# Substitutions in a minibinder against an anti-sigma factor antagonist

The starting design is a 94-residue minibinder that rests its second and third helices against a mostly helical surface of its target, an anti-sigma factor antagonist from Micromonosporaceae.

Target sequence: MPDEIVTNLDRDAGTTTVALQGEVDVLTVDQVRVALEEALAVRPREIVVELRDLSFIDSTGLGALIFGFQRARDAGIRFRLAHPSRPVHQILMLSGLLEVVEVTL

Starting design: SNLTPLEARHKRENKALAEAVEKVIAPIKGLSKAVKALMYDGLELIEKGHVPAAYDLIGGLYEMTKGAISKKSQKAMEAAIKKIKEQLEKQERE

Structure prediction before any mutation:
Amino acid sequence: MPDEIVTNLDRDAGTTTVALQGEVDVLTVDQVRVALEEALAVRPREIVVELRDLSFIDSTGLGALIFGFQRARDAGIRFRLAHPSRPVHQILMLSGLLEVVEVTL
Amino acid sequence: SNLTPLEARHKRENKALAEAVEKVIAPIKGLSKAVKALMYDGLELIEKGHVPAAYDLIGGLYEMTKGAISKKSQKAMEAAIKKIKEQLEKQERE
Repeated sequence: MPDEIVTNLDRDAGTTTVALQGEVDVLTVDQVRVALEEALAVRPREIVVELRDLSFIDSTGLGALIFGFQRARDAGIRFRLAHPSRPVHQILMLSGLLEVVEVTL
Repeated sequence: SNLTPLEARHKRENKALAEAVEKVIAPIKGLSKAVKALMYDGLELIEKGHVPAAYDLIGGLYEMTKGAISKKSQKAMEAAIKKIKEQLEKQERE
């Protein structure tokens, strides 16, 4: 079984937080998509993806984050990435995602 | 290493799709080297059978960067992305 990479789907005052941990790759990315789909279904004012404990993300995981961002934007839901490590931040920057998504360092 | 007839057909379809999409991506001007490399990662995902992941990646990268490329390239990319979506939907129904 792939490791569990989603540790928390928390709802507070119109904010839904999806916390990621460990490594996101082709074996684990479906957990991220499911969590983002569940967060979108809540119809919060904001989705926050907490990246503090995420040690690795590849292009598969990047695609899942872009998917979540675009679905949130289309639904009028604010979407924010929080506390990426330096390696994760670099991947986000190289993709161009940092130009369109709010990031809290 | 023995594929079922369905798996073998999907593998051939995926290879053909990746080749067709590469012909669209390769000549595009205006994409950064990093973005183009990430789109090529998406082609590898197609060939490995991860077509939904490739759709998310290639389609998402395109939407974020389409303003930097020509209208001709935009139309070609949109057609390519539509083909990826059609194939993933077809294979999921099989």

On binder helix 2, A34 meets target L94, L38 meets target L62 and S95, and D41 lies against target S59. In the following loop, H50 touches target V26. On helix 3, L57 covers target S59, L62 and G63, while L61 and M64 share target I66, with M64 also reaching L97. Binder D56 forms a salt bridge with target R33, and the backbone of binder G60 hydrogen-bonds to target Q70.

All structures and outcomes here are computed, and none has been checked by experiment. Each candidate is built from and compared with the parent, the best design so far. Substitutions always refer to the binder.

## 1. L57I/M64R

What happens when L57I/M64R changes two hydrophobic residues on helix 3?

Prediction: The modelled interface deteriorates sharply, and no reliable pose emerges. Isoleucine alters the shape fitted to target S59, L62 and G63, while arginine brings charge to nonpolar target I66 and L97. Either could be responsible.

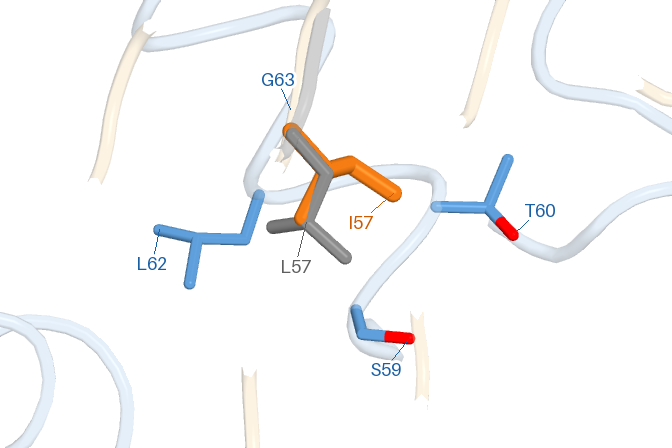
L57I laid onto the parent's pose beside target S59, T60, L62 and G63, with the old side chain gray, the new one orange and target residues blue. Throughout, dashed lines are the polar contacts of just the one model drawn; the discussion ignores those that don't recur across predictions.

## 2. S32T/E63D

Does the conservative pair S32T/E63D make a difference?

Prediction: This candidate comes out ahead in the prediction and becomes the parent. Loop position 32 has no stable target contact before or after. E63 only grazes target Q70, whereas the shorter D63 lies against it, hydrogen-bonds to it and forms a salt bridge with target R73. These contacts are a plausible explanation, although neither substitution is tested alone.

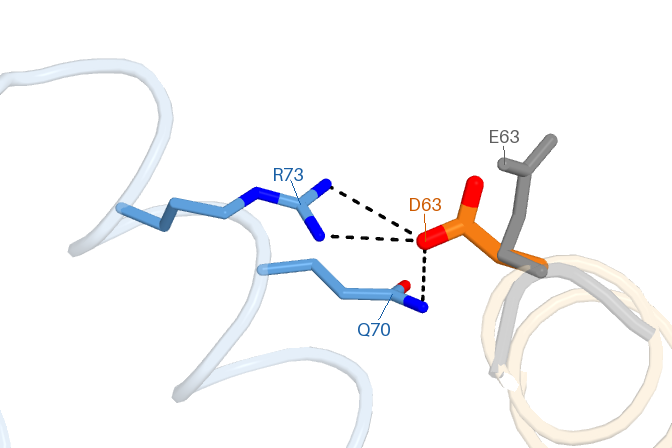
E63D with target Q70 and R73.

## 3. A34W/H50I

How does the design fare with A34W/H50I?

Prediction: Predicted affinity decreases. W34 still meets target L94, and I50 still meets target V26. The added hydrophobic surface finds no new partner, but the contacts do not explain the loss.

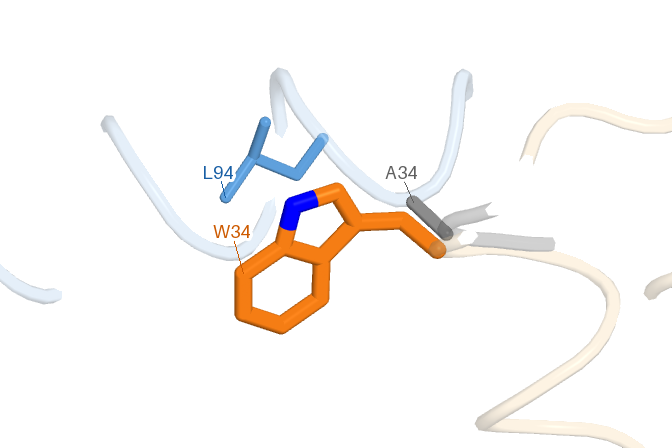
A34W beside target L94.

## 4. V35A/D63P

What follows from V35A/D63P, one substitution in each contacting helix?

Prediction: The candidate falls far behind in the prediction and cannot be placed with confidence. In the parent, V35 only brushes target L94 and S95, while D63 bonds to target Q70 and R73. Proline removes that carboxylate and tends to disrupt helices, making it the likelier cause.

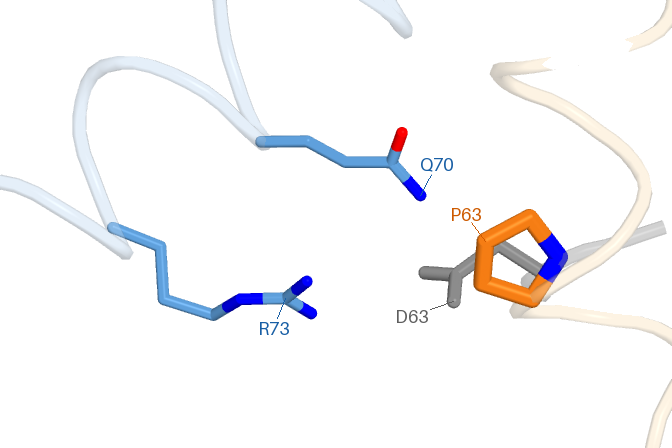
D63P with target Q70 and R73.

## 5. H50F

What does exchanging one ring for another, H50F, do in the loop?

Prediction: The modelled interface deteriorates. Both rings lie against target V26, so the contacts leave the result unexplained. Greater hydrophobicity alone appears to offer no advantage here.

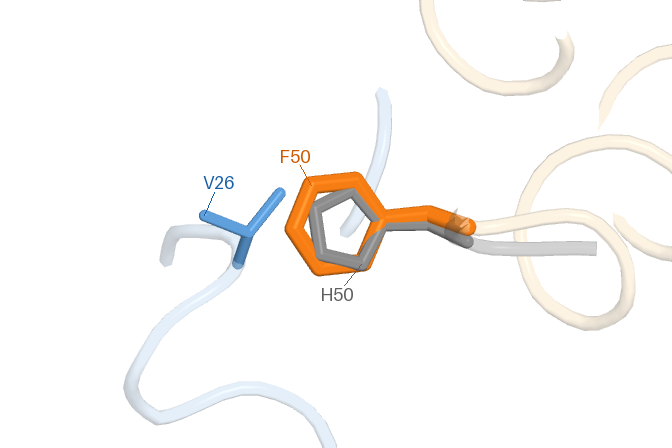
H50F beside target V26.

## 6. A53M

How does a longer side chain on helix 3, A53M, compare?

Prediction: Predicted affinity holds about level, and the parent stays. A53 has no consistent partner, whereas M53 reaches target V26, V29 and T60. The cost of ordering a flexible methionine may offset the extra packing.

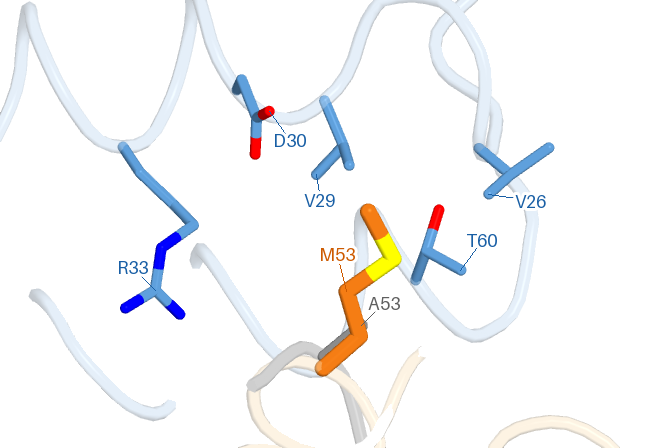
A53M among target V26, V29, D30, R33 and T60.

## 7. D41L/M64G

What is the effect of D41L/M64G?

Prediction: Predicted affinity decreases steeply, with no dependable pose. In the parent, M64 nestles among target I66, G96, L97 and V100. Glycine gives up that packing and may loosen the helix, while leucine replaces the polar D41 beside target S59. Their effects cannot be separated.

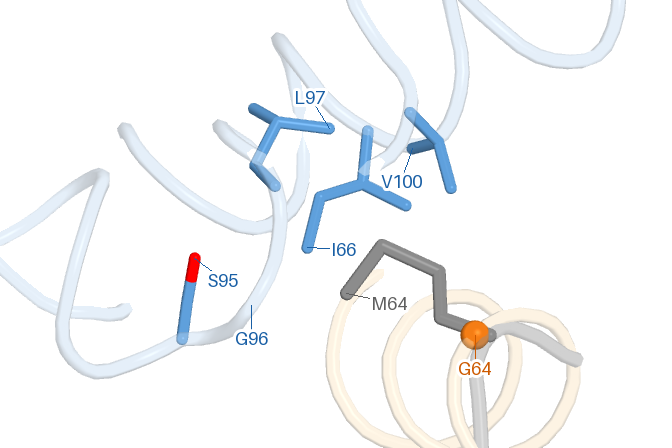
M64G laid onto the parent's pose near target I66, S95, G96, L97 and V100.

## 8. A53W/M64V

What if A53W/M64V enlarges one side chain and shrinks another?

Prediction: The result is roughly a tie in the prediction, so neither is kept. W53 contacts target V26, V29, D30 and R33, hydrogen-bonding to D30. V64 retains target G96, L97 and V100 but loses I66. Binder H50 also leaves target V26, and binder D56 leaves target G63, so gains and losses may cancel.

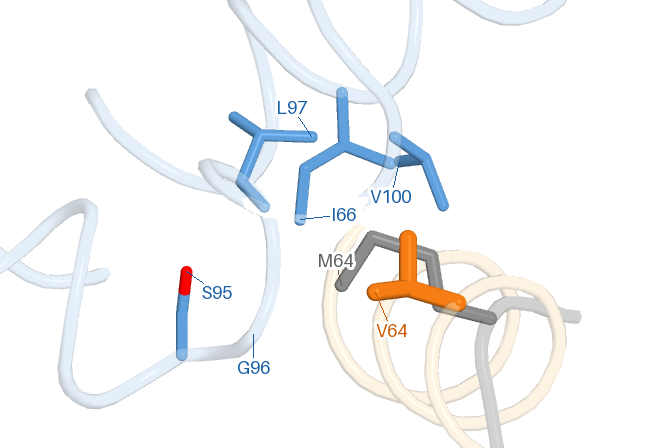
M64V with target I66, S95, G96, L97 and V100.

## 9. P52R/A54G

How does P52R/A54G, near the start of helix 3, perform?

Prediction: It comes out behind in the prediction. Neither original residue holds a target contact. R52 now lies against target R33, bringing like charges close, while G54 remains without a partner. Charge repulsion and glycine's low helix propensity are both possible causes.

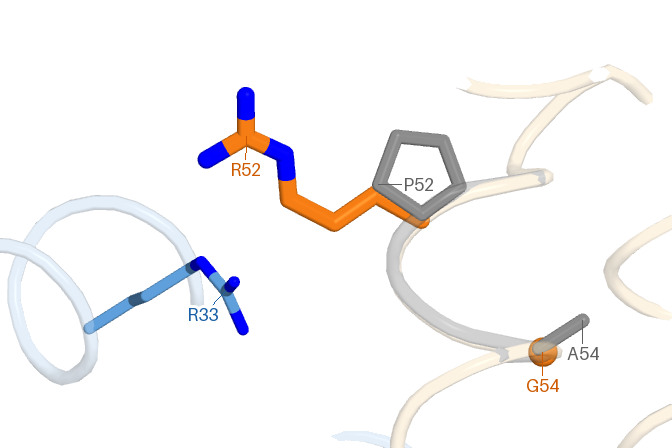
P52R/A54G near target R33.

## 10. P52R

What does P52R do alone?

Prediction: The modelled interface improves, and R52 is carried forward. It again rests against target R33, a contact proline lacks. Arginines can stack despite their shared charge, which may apply here. The comparison points to A54G as the liability in candidate 9, perhaps through a less stable helix.

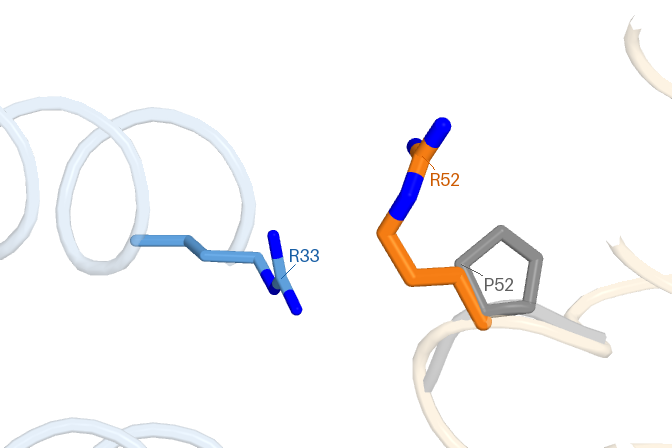
P52R beside target R33.

## 11. A53Q

How does a polar side chain, A53Q, suit this position?

Prediction: Predicted affinity increases, giving a new parent. A53 only skims target T60, while Q53 settles against it and hydrogen-bonds to target D30. Tryptophan also bonds to D30 in candidate 8, in a different background and without net gain, so glutamine's slimmer shape may matter too.

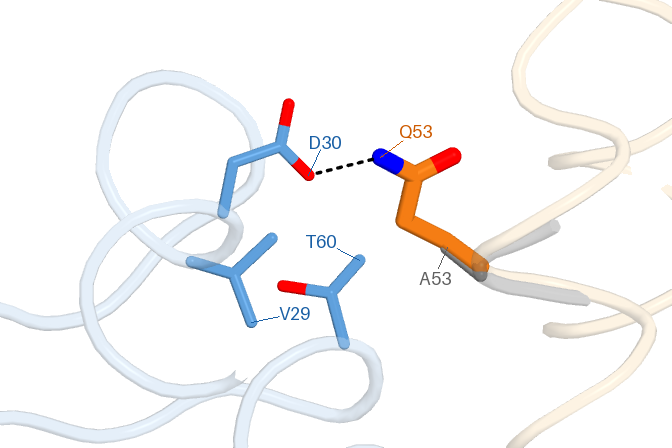
A53Q with target V29, D30 and T60.

## 12. D56E

Does D56E, which keeps the charge and adds a methylene, change anything?

Prediction: This candidate finishes behind in the prediction. D56 forms a salt bridge with target R33 and sits against target G63. E56 loses both contacts and meets target F67 instead, suggesting that side-chain length determines whether the charge reaches its partner.

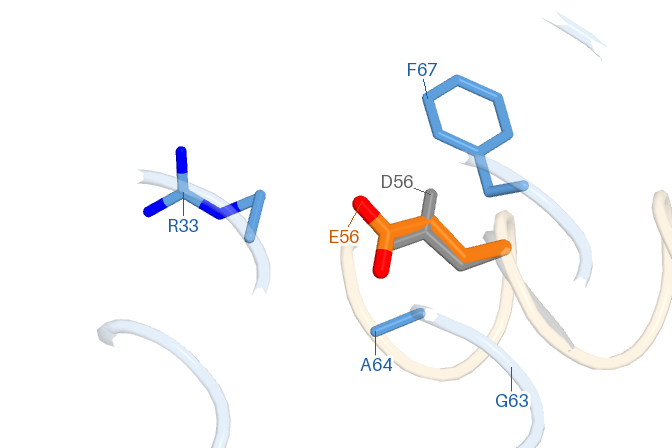
D56E with target R33, G63, A64 and F67.

## 13. L45S/R52Y

What comes of L45S/R52Y?

Prediction: The modelled interface deteriorates greatly. L45 lies against target T60, which the smaller serine hardly reaches. Y52 keeps contact with target R33 and hydrogen-bonds to target D30, but binder Q53 loses its own bond to D30. Reduced packing and competition for D30 may both contribute.

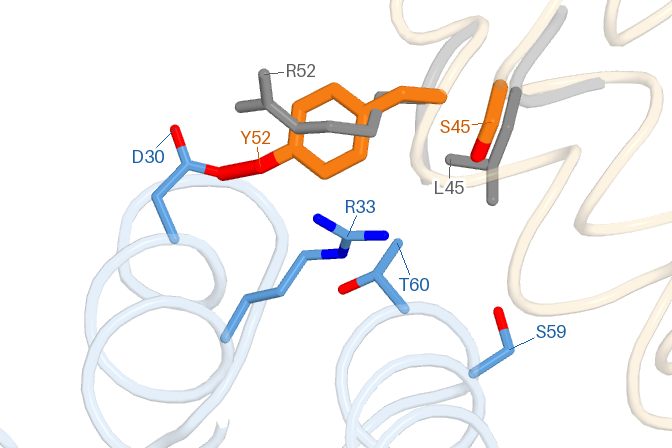
L45S/R52Y with target D30, R33, S59 and T60.

## 14. L45R/L61K

How does the design respond when L45R/L61K makes two leucines basic?

Prediction: A large decrease in predicted affinity follows, without a trustworthy pose. In the parent, L45 contacts target T60 and L61 contacts target I66. Burying a charge at either site is probably costly.

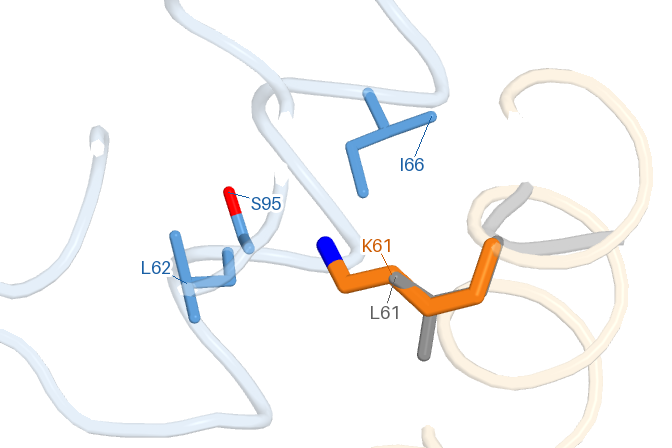
L61K laid onto the parent's pose near target L62, I66 and S95.

## 15. M64V/T65N

What do the neighbouring substitutions M64V/T65N do?

Prediction: The modelled interface improves, and both pass into the parent. V64 trades target I66 for G96 while keeping L97 and V100. T65 has no lasting contact, but the N65 amide hydrogen-bonds to the backbone of target S95. Binder V35 and L61 also settle against S95. This closer fit may explain the gain, which belongs to the pair.

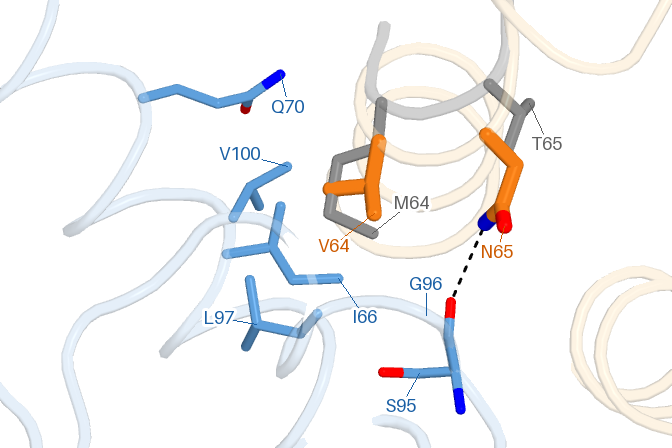
M64V/T65N with target I66, Q70, S95, G96, L97 and V100.

## 16. H50W

How does a larger ring in the loop, H50W, compare?

Prediction: Predicted affinity is essentially unchanged, and H50 stays. Tryptophan keeps the contact with target V26. Elsewhere, binder L61 gains target I66 while binder Q53 loses target T60, possibly an even trade.

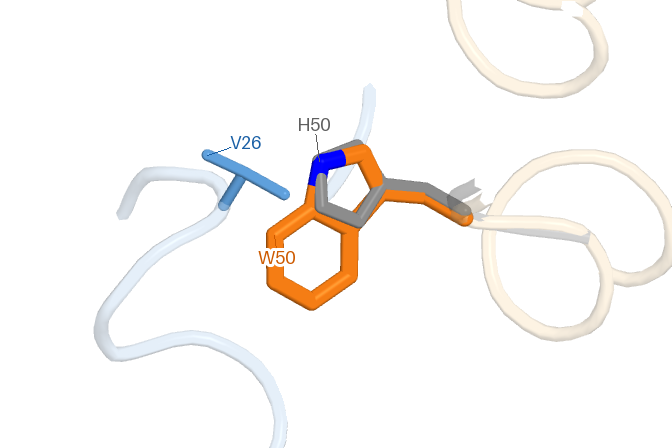
H50W beside target V26.

## 17. H50R

What about a charged residue there, H50R?

Prediction: The candidate draws about level in the prediction and is not kept. Arginine only grazes target V26, suggesting that histidine's closer contact contributes little.

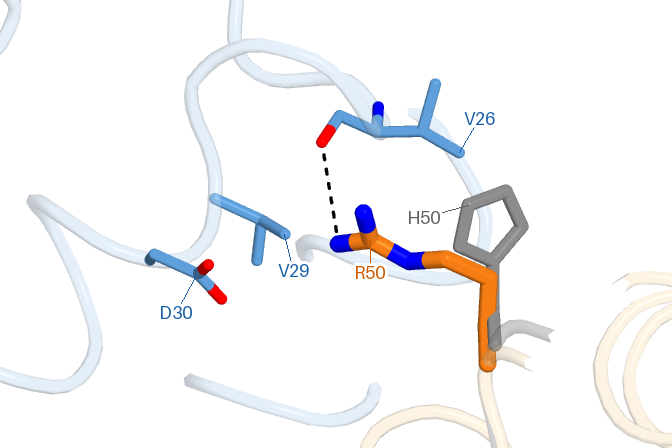
H50R with target V26, V29 and D30.

## 18. D56R/G60A

What results from D56R/G60A on helix 3?

Prediction: Predicted affinity decreases markedly. R56 replaces the salt bridge to target R33 with a like-charge contact. Binder R52 loses R33, and binder Q53 loses its bond to target D30. A60 presses on target I66, which glycine only brushes. Charge reversal seems the likelier cause, though the added methyl may contribute.

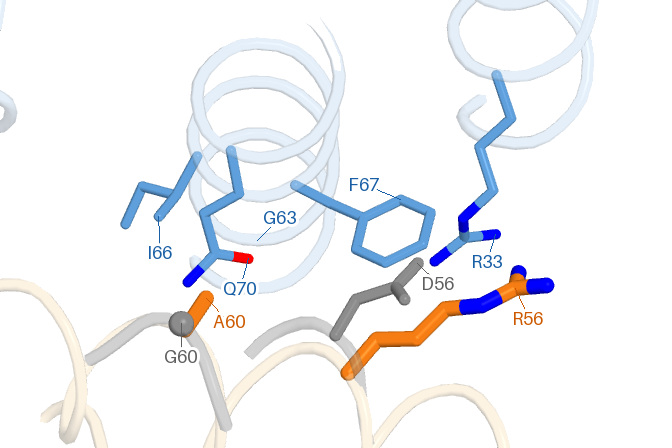
D56R/G60A with target R33, G63, I66, F67 and Q70.

## 19. L57F/L61I

How does L57F/L61I fare, with both positions still hydrophobic?

Prediction: It comes out far behind in the prediction. F57 retains target S59, L62 and G63, while position 61 shifts from target S95 to I66. On helix 2, V35, L38 and D41 lose target S95, L62 and S59, respectively. The new shapes may push that helix away.

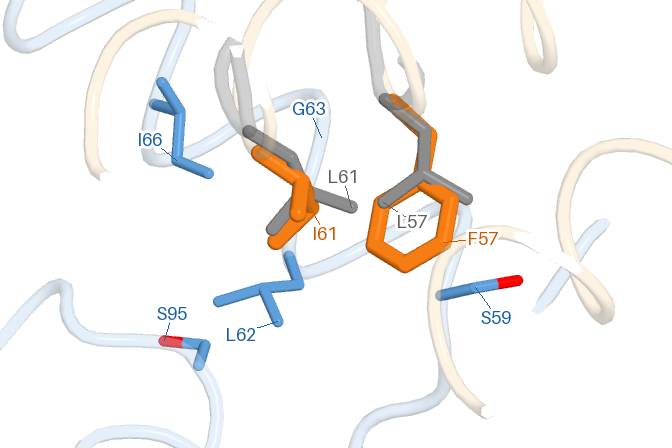
L57F/L61I with target S59, L62, G63, I66 and S95.

## The resulting design

Candidate 15 is the overall best. It carries S32T/P52R/A53Q/E63D/M64V/T65N, has a confidently modelled interface and comes out far ahead of the start in the prediction.

Final sequence: SNLTPLEARHKRENKALAEAVEKVIAPIKGLTKAVKALMYDGLELIEKGHVRQAYDLIGGLYDVNKGAISKKSQKAMEAAIKKIKEQLEKQERE

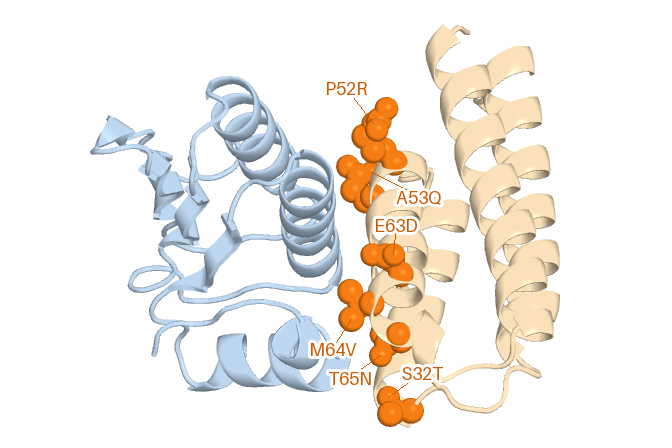
The whole final complex, with the target pale blue, the binder pale orange and side chains that differ from the start as orange spheres.

## What this target wants from a binder

The predictions favor a hydrophobic centre, with binder L38, L45, L57 and L61 covering target S59, T60, L62, G63 and S95. Beside it, they favor V64 against target L97 and V100, together with N65 bonding to the target's S95 backbone.

Around that centre, they favor polar side chains of suitable reach: Q53 for target D30, the short acid D56 for target R33, and D63 for target Q70 and R73. Binder R52 also helps beside target R33, despite the like charge. At binder position 50, no tested replacement beats histidine.

The predictions disfavor lengthening binder D56 and placing glycine at 54. Paired substitutions, where the cause is less certain, also argue against charging or reshaping the hydrophobic centre, reversing the charge at 56, and introducing proline at 63 or glycine at 64.